Side-chain swaps in a minibinder against a Cupriavidus 4'-phosphopantetheinyl transferase superfamily protein

The target was a 4'-phosphopantetheinyl transferase superfamily protein from Cupriavidus.

Target sequence: MLIENTFQGTEEDAVRWWLVHIPTAHEPPDDLLADLGDAEHQRLRQYRQRADRARFATVRGTLRRLLASRLGTSPRDVPFETGARGKPRLGRGAGGWCFNVSHSGAWGAIAMAPDTACEAVGIDLEQCAPVAPLPLAQVTFSARETASLAALADDAARMDRFYTLWTVREAYAKATAMGIADPRWQATTFVPGASRAWHADDGGTTRVWSLALPNDCAELRHYRAAIALSPTVSPAHSRQTITPNDKRFA

Starting minibinder sequence: SEAMKELKDALEEESEKIKEENPENAEILEALKDAVEDLVEEEEKGELDELDADGILKLTEKIMYVLKERSDDPALKEIYEMARAAL

Modelled complex:
């Protein structure tokens, strides 16, 4: 099952995101496997658990199908490369799409945007499994964010805010290429704004939102998700080696 | 599973080892150990929710990644690799 979603309104309307159900009790179907490339089949052989093979194959196969329709190729022929921190990206000459994926539990998430709309996109999806949120928040959240969790009245509210912030911060990290172990990562505070937006206090230009998941699927009530968009980098702050006929990234 | 039992034991052992010198990290390791211990107990009862297991193990792996990058303690890297192996 594939659920397509778009942002409403302005330039964010060019951004699309999807939710895909992962049948974790089953091996990936043969038609999905046929869409995967040799490197992806090698990765599938490394997973010991059926559920992990299902998550990888379903999300990667769906991503290939979505990109293939936009590139006018077959899913198997989509030219992936490995980018920073293992993030997949399109190969040289493949066209101008940024994308990101995530999976958790029985669901996957895919975000795509034309590279004219943003330099990078990040998406994060998390199943809200029971944990003790306050000790864990001290690892990755700012002191202000941790204090805001501690001030909430009940455990359900703390759990909800923990996973909301976790997904916001993860999506942001994916869109900025900042490592989650970077001290600047934890020092950044994310503050809720209007229309599900969150504001990072890092002086940057990356935008992030918590995503409203479909209400008509009861399982998705136990998930949180976020999406982030990084705008085109100013020429004054980049290594400017691009000529009129070169790709923005090598 | 045996990977989850090994992860739980390693989290517990390191938490106890460092609790006087680094009580904040010990508290974090104990919170992760408690979550993984609950998974182990549910699995032994035949009641394991595999979707919760995926969530907790991924969270454990990410938290341990951050801790190992901030510390020279080689046990934190070992626990990180155990969390990856349990996924």

Every structure and outcome described here came from computation rather than from experiment.

Trial 1. The swap R70→Q was made in helix 3 of the starting design, the first incumbent, where the arginine had hydrogen-bonded to the target's Q186 and V139 backbone. The variant ranked lower and was discarded. Glutamine found no stable partner, and binder D52 also lost contact with target Q127 and A129. The shorter side chain probably could not span the distance that arginine had, and nothing in this variant appeared to make up for it.

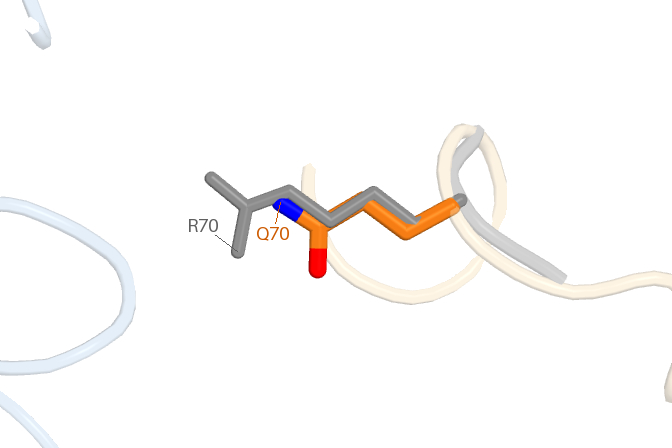
The R70→Q site, with the old binder laid onto the new pose, the old side chain gray and the new one orange; target residues, blue in other close-ups, are too distant to appear. Only one of the repeated predictions is pictured each time, with dashes for its possible hydrogen bonds; the text follows the consensus of the predictions, so the two can differ.

Trial 2. In helix 2, L32→I replaced a leucine that rested against target L136. The ranking hardly moved, and the incumbent was retained. Isoleucine met the same target residue, suggesting that either aliphatic shape could serve here. Binder D52 again lost its contacts with target Q127 and A129, this time at no evident cost.

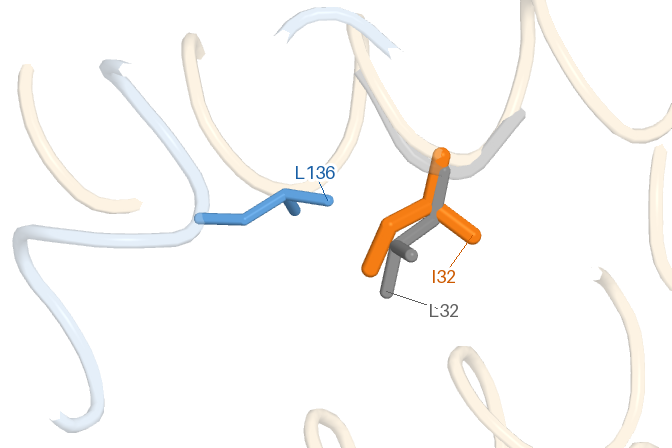
L32→I beside target L136.

Trial 3. E24→T/I28→Y changed adjacent turns of helix 2, where E24 had grazed target Q138 and I28 had lain against target V139. This pair ranked lower than the incumbent and was dropped. T24 made no lasting contact, whereas Y28 spread across target P135, Q138 and V139. The ring may have been too bulky for a site that suited isoleucine, or threonine may have weakened the helix; the trial did not separate these possibilities.

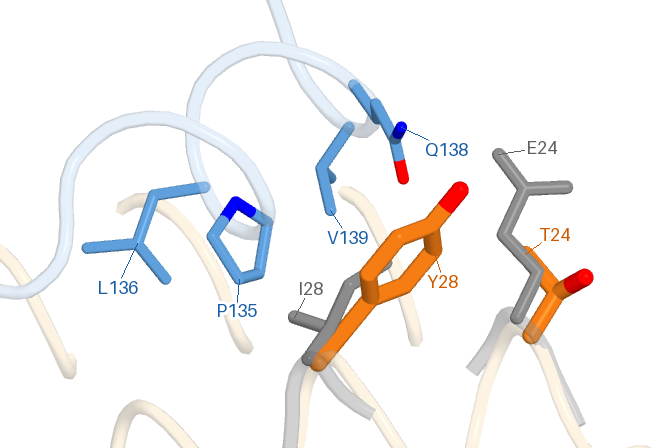
E24→T/I28→Y with target P135, L136, Q138 and V139.

Trial 4. The swap G55→S added a small side chain to helix 3, at a glycine that had only brushed target A129. The design ranked higher and became the incumbent. Serine settled against target Q127 and hydrogen-bonded to its backbone, with no contacts lost elsewhere. It probably filled a small gap while supplying a polar partner, and replacing a flexible glycine may also have steadied the helix.

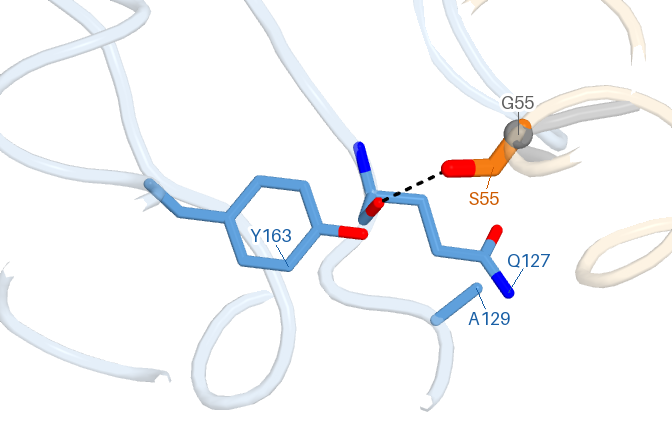
G55→S among target Q127, A129 and Y163.

Trial 5. E24→L/I56→V altered the binder glutamate at the edge of target Q138 and a helix 3 isoleucine that sat against target A129. The result ranked far lower, and neither swap was kept. L24 gained contact with target Q138, but V56 only skimmed target A129 and P130, and binder D52 lost its hydrogen bond to target Q127. Looser packing around the shorter valine was a plausible cause, although the leucine could have contributed.

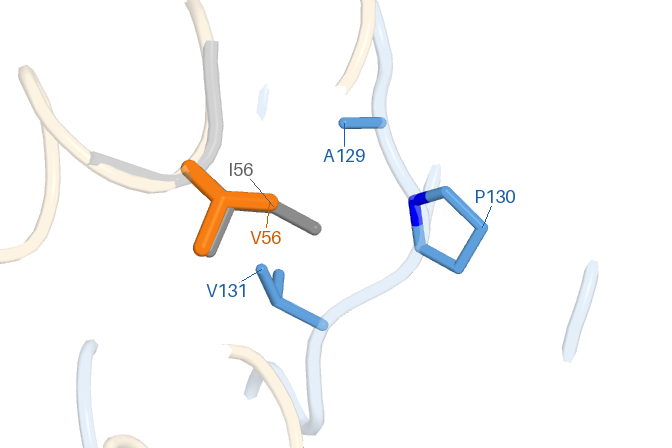
I56→V near target A129, P130 and V131.

Trial 6. Aromatic rings entered both contacting helices with A31→F/L51→Y. Binder A31 had touched target P135, and binder L51 the target loop residues G105 and A106. The variant ranked lower and was set aside. F31 reached target A132, P135 and L136, while Y51 kept the loop contacts, touched target Q127 and hydrogen-bonded to target T24. However, binder E27 and L32 lost their hold on target P135 and L136, respectively. The phenylalanine may have propped helix 2 away from the surface, though its effect was not isolated.

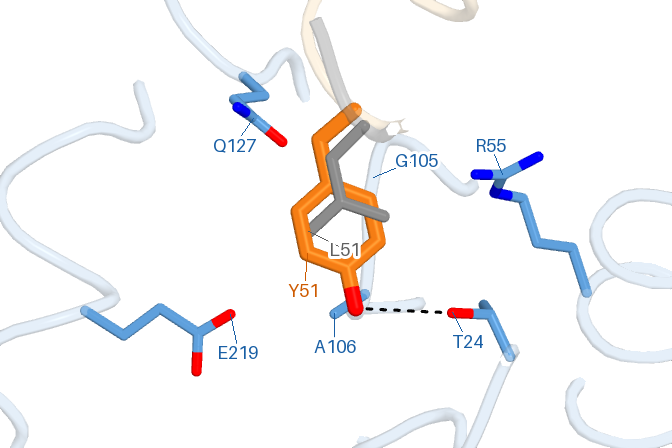
L51→Y with nearby target residues, including T24, G105, A106 and Q127.

Trial 7. I63→Y/R70→V changed helix 3, where I63 had nestled among target L136, V139 and W166, and R70 had bonded to the target's V139 backbone and Q186. The design ranked far lower and was rejected. No reliable bound arrangement was predicted, so the new contacts could not be read. Tyrosine might have overcrowded a hydrophobic site while valine removed the arginine's hydrogen bonds, but this remained conjecture.

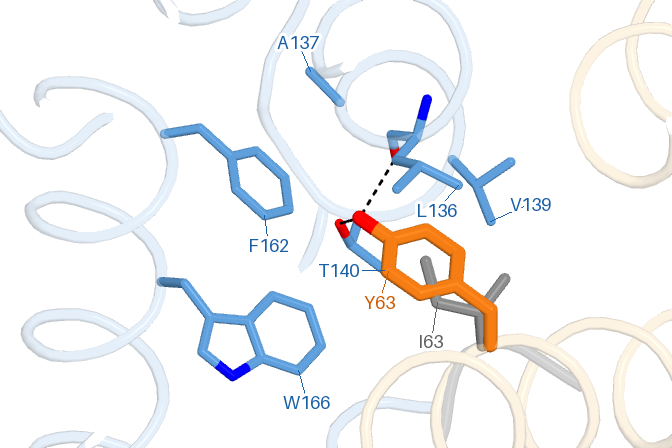
I63→Y with target residues including L136, V139, F162 and W166.

Trial 8. The swap D54→E lengthened an acidic side chain in helix 3. The aspartate had formed a salt bridge with target R55 and a hydrogen bond to the target G105 backbone, while lying near the target's like-charged D52. The variant ranked about level with the incumbent, which stayed in place. Glutamate preserved the bridge and the bond and avoided the nearby acid, but binder K58 lost its hydrogen bond to target H103. Small gains and losses may have cancelled.

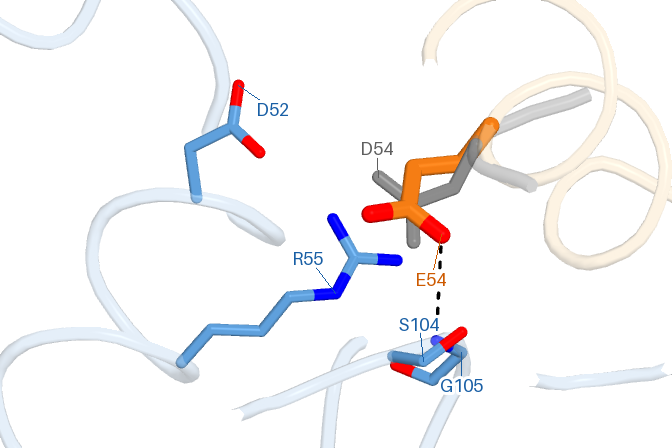
D54→E beside target D52, R55, S104 and G105.

Trial 9. A31→K put a long, charged residue in place of the helix 2 alanine that faced target P135. A far lower ranking followed, and alanine was retained. Lysine lay along target A132 and P135, and the bond between binder D52 and target Q127 disappeared. Since that bond had been dispensable in trial 2, the likelier problem was bulk and charge against a nonpolar patch. A preference for a small residue here would also fit trial 6.

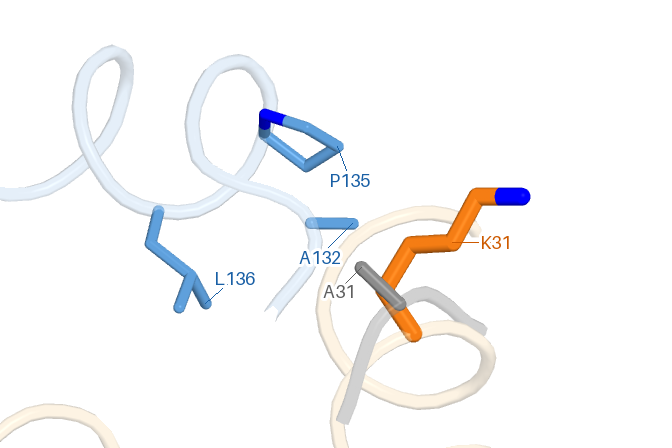
A31→K with target A132, P135 and L136.

Trial 10. With R70→F, an aromatic ring replaced the binder arginine that bonded to the target's V139 backbone and Q186. The variant ranked far lower and was not carried forward. Phenylalanine leaned on target A181 instead, and at the opposite end of helix 3, binder L51, D52 and D54 each lost some contact. Its side chain could not reproduce the hydrogen bonds, and accommodating it may have shifted the whole helix.

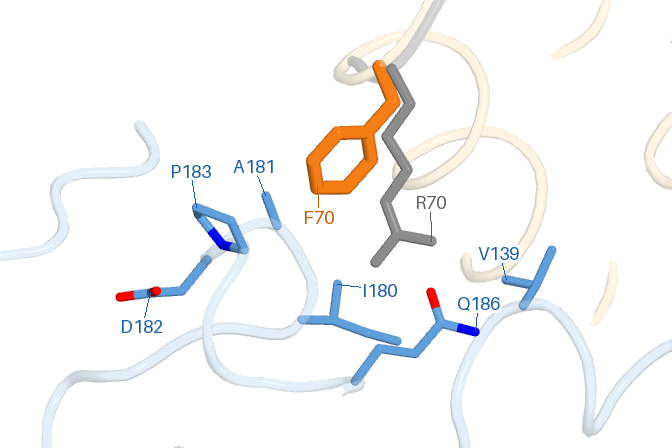
R70→F with target residues including V139, A181 and Q186.

Trial 11. L32→P introduced proline into helix 2, at the leucine that met target L136. This design ranked far lower, leaving the incumbent unchanged. Proline scarcely reached L136, and binder E27 came away from target P135. Given that isoleucine had been tolerated, the loss probably reflected reduced hydrophobic reach, compounded by proline's tendency to distort a helix.

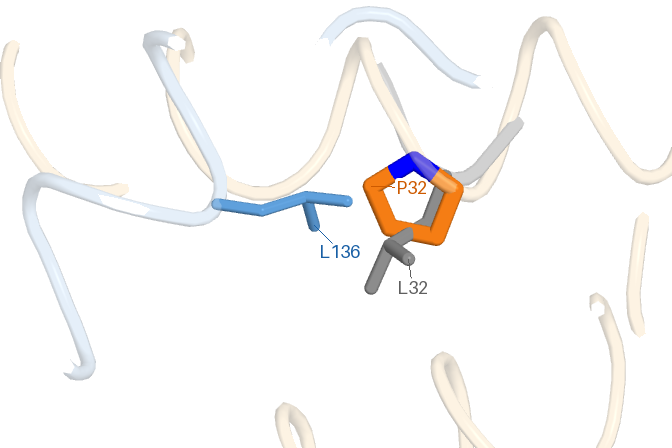
L32→P next to target L136.

Trial 12. The pair E27→Q/R70→Y replaced a helix 2 glutamate lying against target P135, along with the arginine that reached the target's V139 backbone and Q186. It ranked far lower and was discarded. Q27 preserved the proline contact, whereas Y70 made only glancing contact with target D182, P183 and Q186. The resemblance to trial 10 pointed toward the large ring at position 70, although a cost from neutralizing E27 could not be excluded.

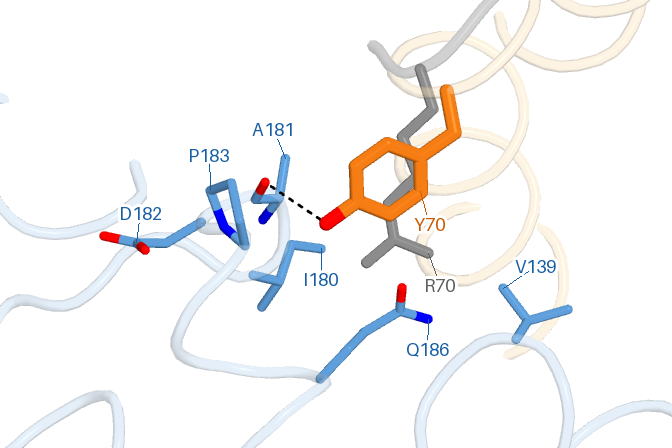
R70→Y with target residues including V139, D182, P183 and Q186.

Trial 13. In L32→N/K58→V, the original leucine had contacted target L136, and the helix 3 lysine had hydrogen-bonded to target H103 near the target's like-charged R55. Together the swaps ranked far lower, and both were dropped. N32 barely reached L136, and V58 had no consistent partner. Hydrogen bonds from binder D52 and D54 also vanished, while that from binder S55 moved off the backbone of target Q127 to its side chain. Lost hydrophobic contact, a disturbed polar network or both could have been responsible.

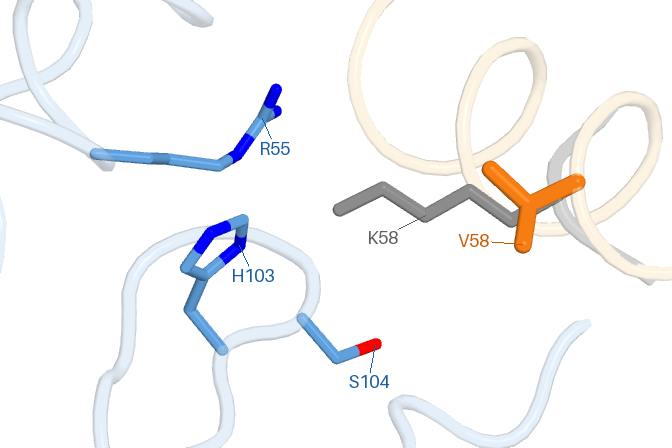
K58→V near target R55, H103 and S104.

Trial 14. A35→T/Y65→Q changed a helix 2 alanine in slight contact with target P130 and a helix 3 tyrosine resting on target I180. The combination ranked far lower and was not adopted. T35 lightly touched target P130, V131 and A132, and Q65 still met I180, so the contacts did not explain the size of the drop.

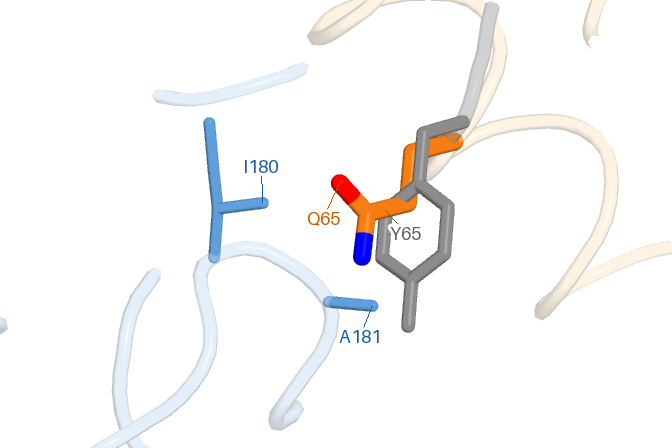
Y65→Q beside target I180 and A181.

Trial 15. D52→I/V66→I placed an isoleucine toward each end of helix 3. Binder D52 had hydrogen-bonded to target Q127 and touched A129, while binder V66 had contacted target V139, I180 and A181. The design ranked higher and took over as incumbent, carrying both swaps forward with S55. I52 lay along target Q127, A129 and P130, and I66 stayed against V139 and I180. Binder E27 gained a hydrogen bond to target Q138, binder L51 reached target T24, and binder S55 switched to the side chain of target Q127, although binder D54 and K58 lost hydrogen bonds. Broader nonpolar contact with the target loop may have outweighed those losses, but neither swap was tested alone.

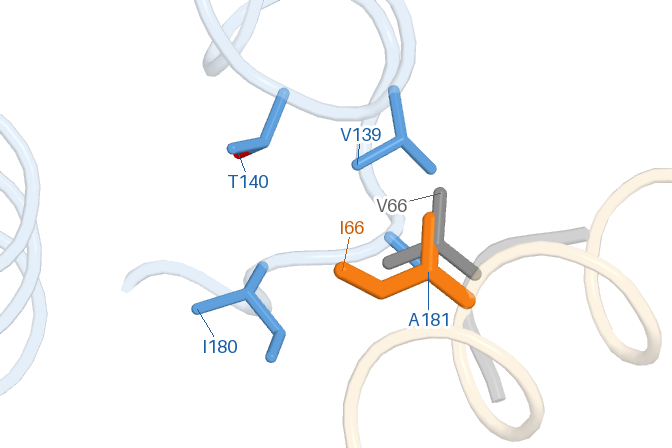
V66→I among target V139, T140, I180 and A181.

Trial 16. I66→V/E69→K restored valine where isoleucine had met target V139 and I180, and reversed the charge of a helix 3 residue lying against target A181. The ranking was essentially unchanged, so the incumbent stood. V66 regained contact with A181, and K69 touched that alanine much as glutamate had. This suggested that I52 had supplied most of the preceding gain, unless the lysine was masking a cost of returning to valine.

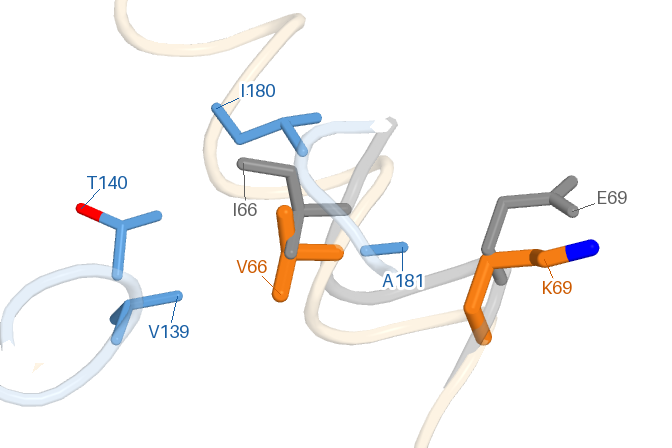
I66→V/E69→K with target V139, T140, I180 and A181.

Trial 17. E69→L/R70→H changed neighbouring binder residues, the glutamate beside target A181 and the arginine bonded to the target's V139 backbone and Q186. The variant ranked about the same as the incumbent and did not replace it. L69 kept the alanine contact, but H70 held no persistent partner. Elsewhere, binder I28 reached target P135, and the backbone of binder L87 hydrogen-bonded to target R48. These additions, the leucine or the swaps inherited from trial 15 may have compensated, implying that the arginine's value depended on its context.

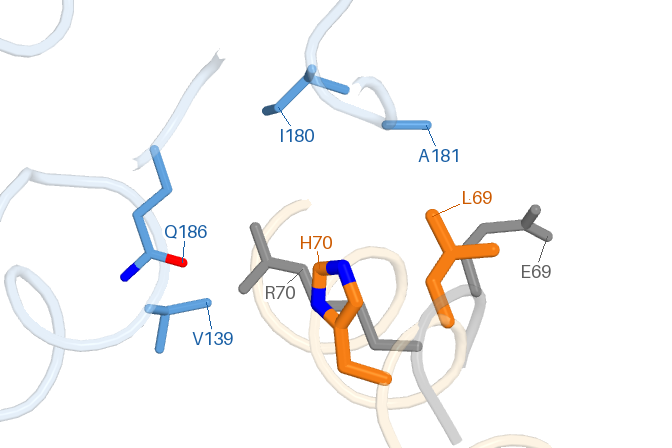
E69→L/R70→H with target V139, I180, A181 and Q186.

The best design overall was the incumbent from trial 15, which carried D52→I/G55→S/V66→I. It ranked far higher than the starting design, and its interface was predicted with confidence.

Final sequence: SEAMKELKDALEEESEKIKEENPENAEILEALKDAVEDLVEEEEKGELDELIADSILKLTEKIMYILKERSDDPALKEIYEMARAAL

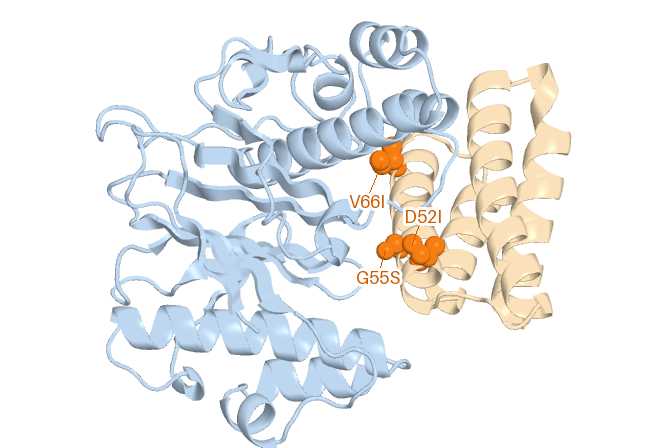
The whole final complex, with the target pale blue, the binder pale orange and the side chains that differ from the start as orange spheres.

Taken together, the predictions favored a largely aliphatic binder face against the target's hydrophobic surface. In helix 3, binder L59, I63, I66 and L67 covered target V131, L136, V139, W166 and I180, with valine apparently also acceptable at position 66. In helix 2, binder I28, a small A31 and leucine or isoleucine at 32 fitted target P135, L136 and V139. Near target Q127, A129 and P130, the preferred combination was serine at binder position 55, flanked by isoleucines at 52 and 56.

Polar contacts bordered this face in the favored model: an acid at binder position 54 paired with target R55, binder K62 with target E170, and binder E27 with target Q138. Binder L59, K62 and L67 were never varied, so their roles rested on modelled contacts alone. Arginine was the best-supported choice at position 70, although histidine was tolerated alongside L69, and position 69 appeared permissive.

The predictions disfavored lysine at binder position 31, proline at 32, and glutamine or phenylalanine at 70. Paired swaps argued less directly against aromatic rings at 28, 31, 51 and 63, asparagine at 32, valine at 56 or 58, and threonine at 35 combined with glutamine at 65. Predicted binding gained from modest additions that fitted the existing surface, while every design that introduced phenylalanine or tyrosine ranked lower, even when the ring touched more of the target.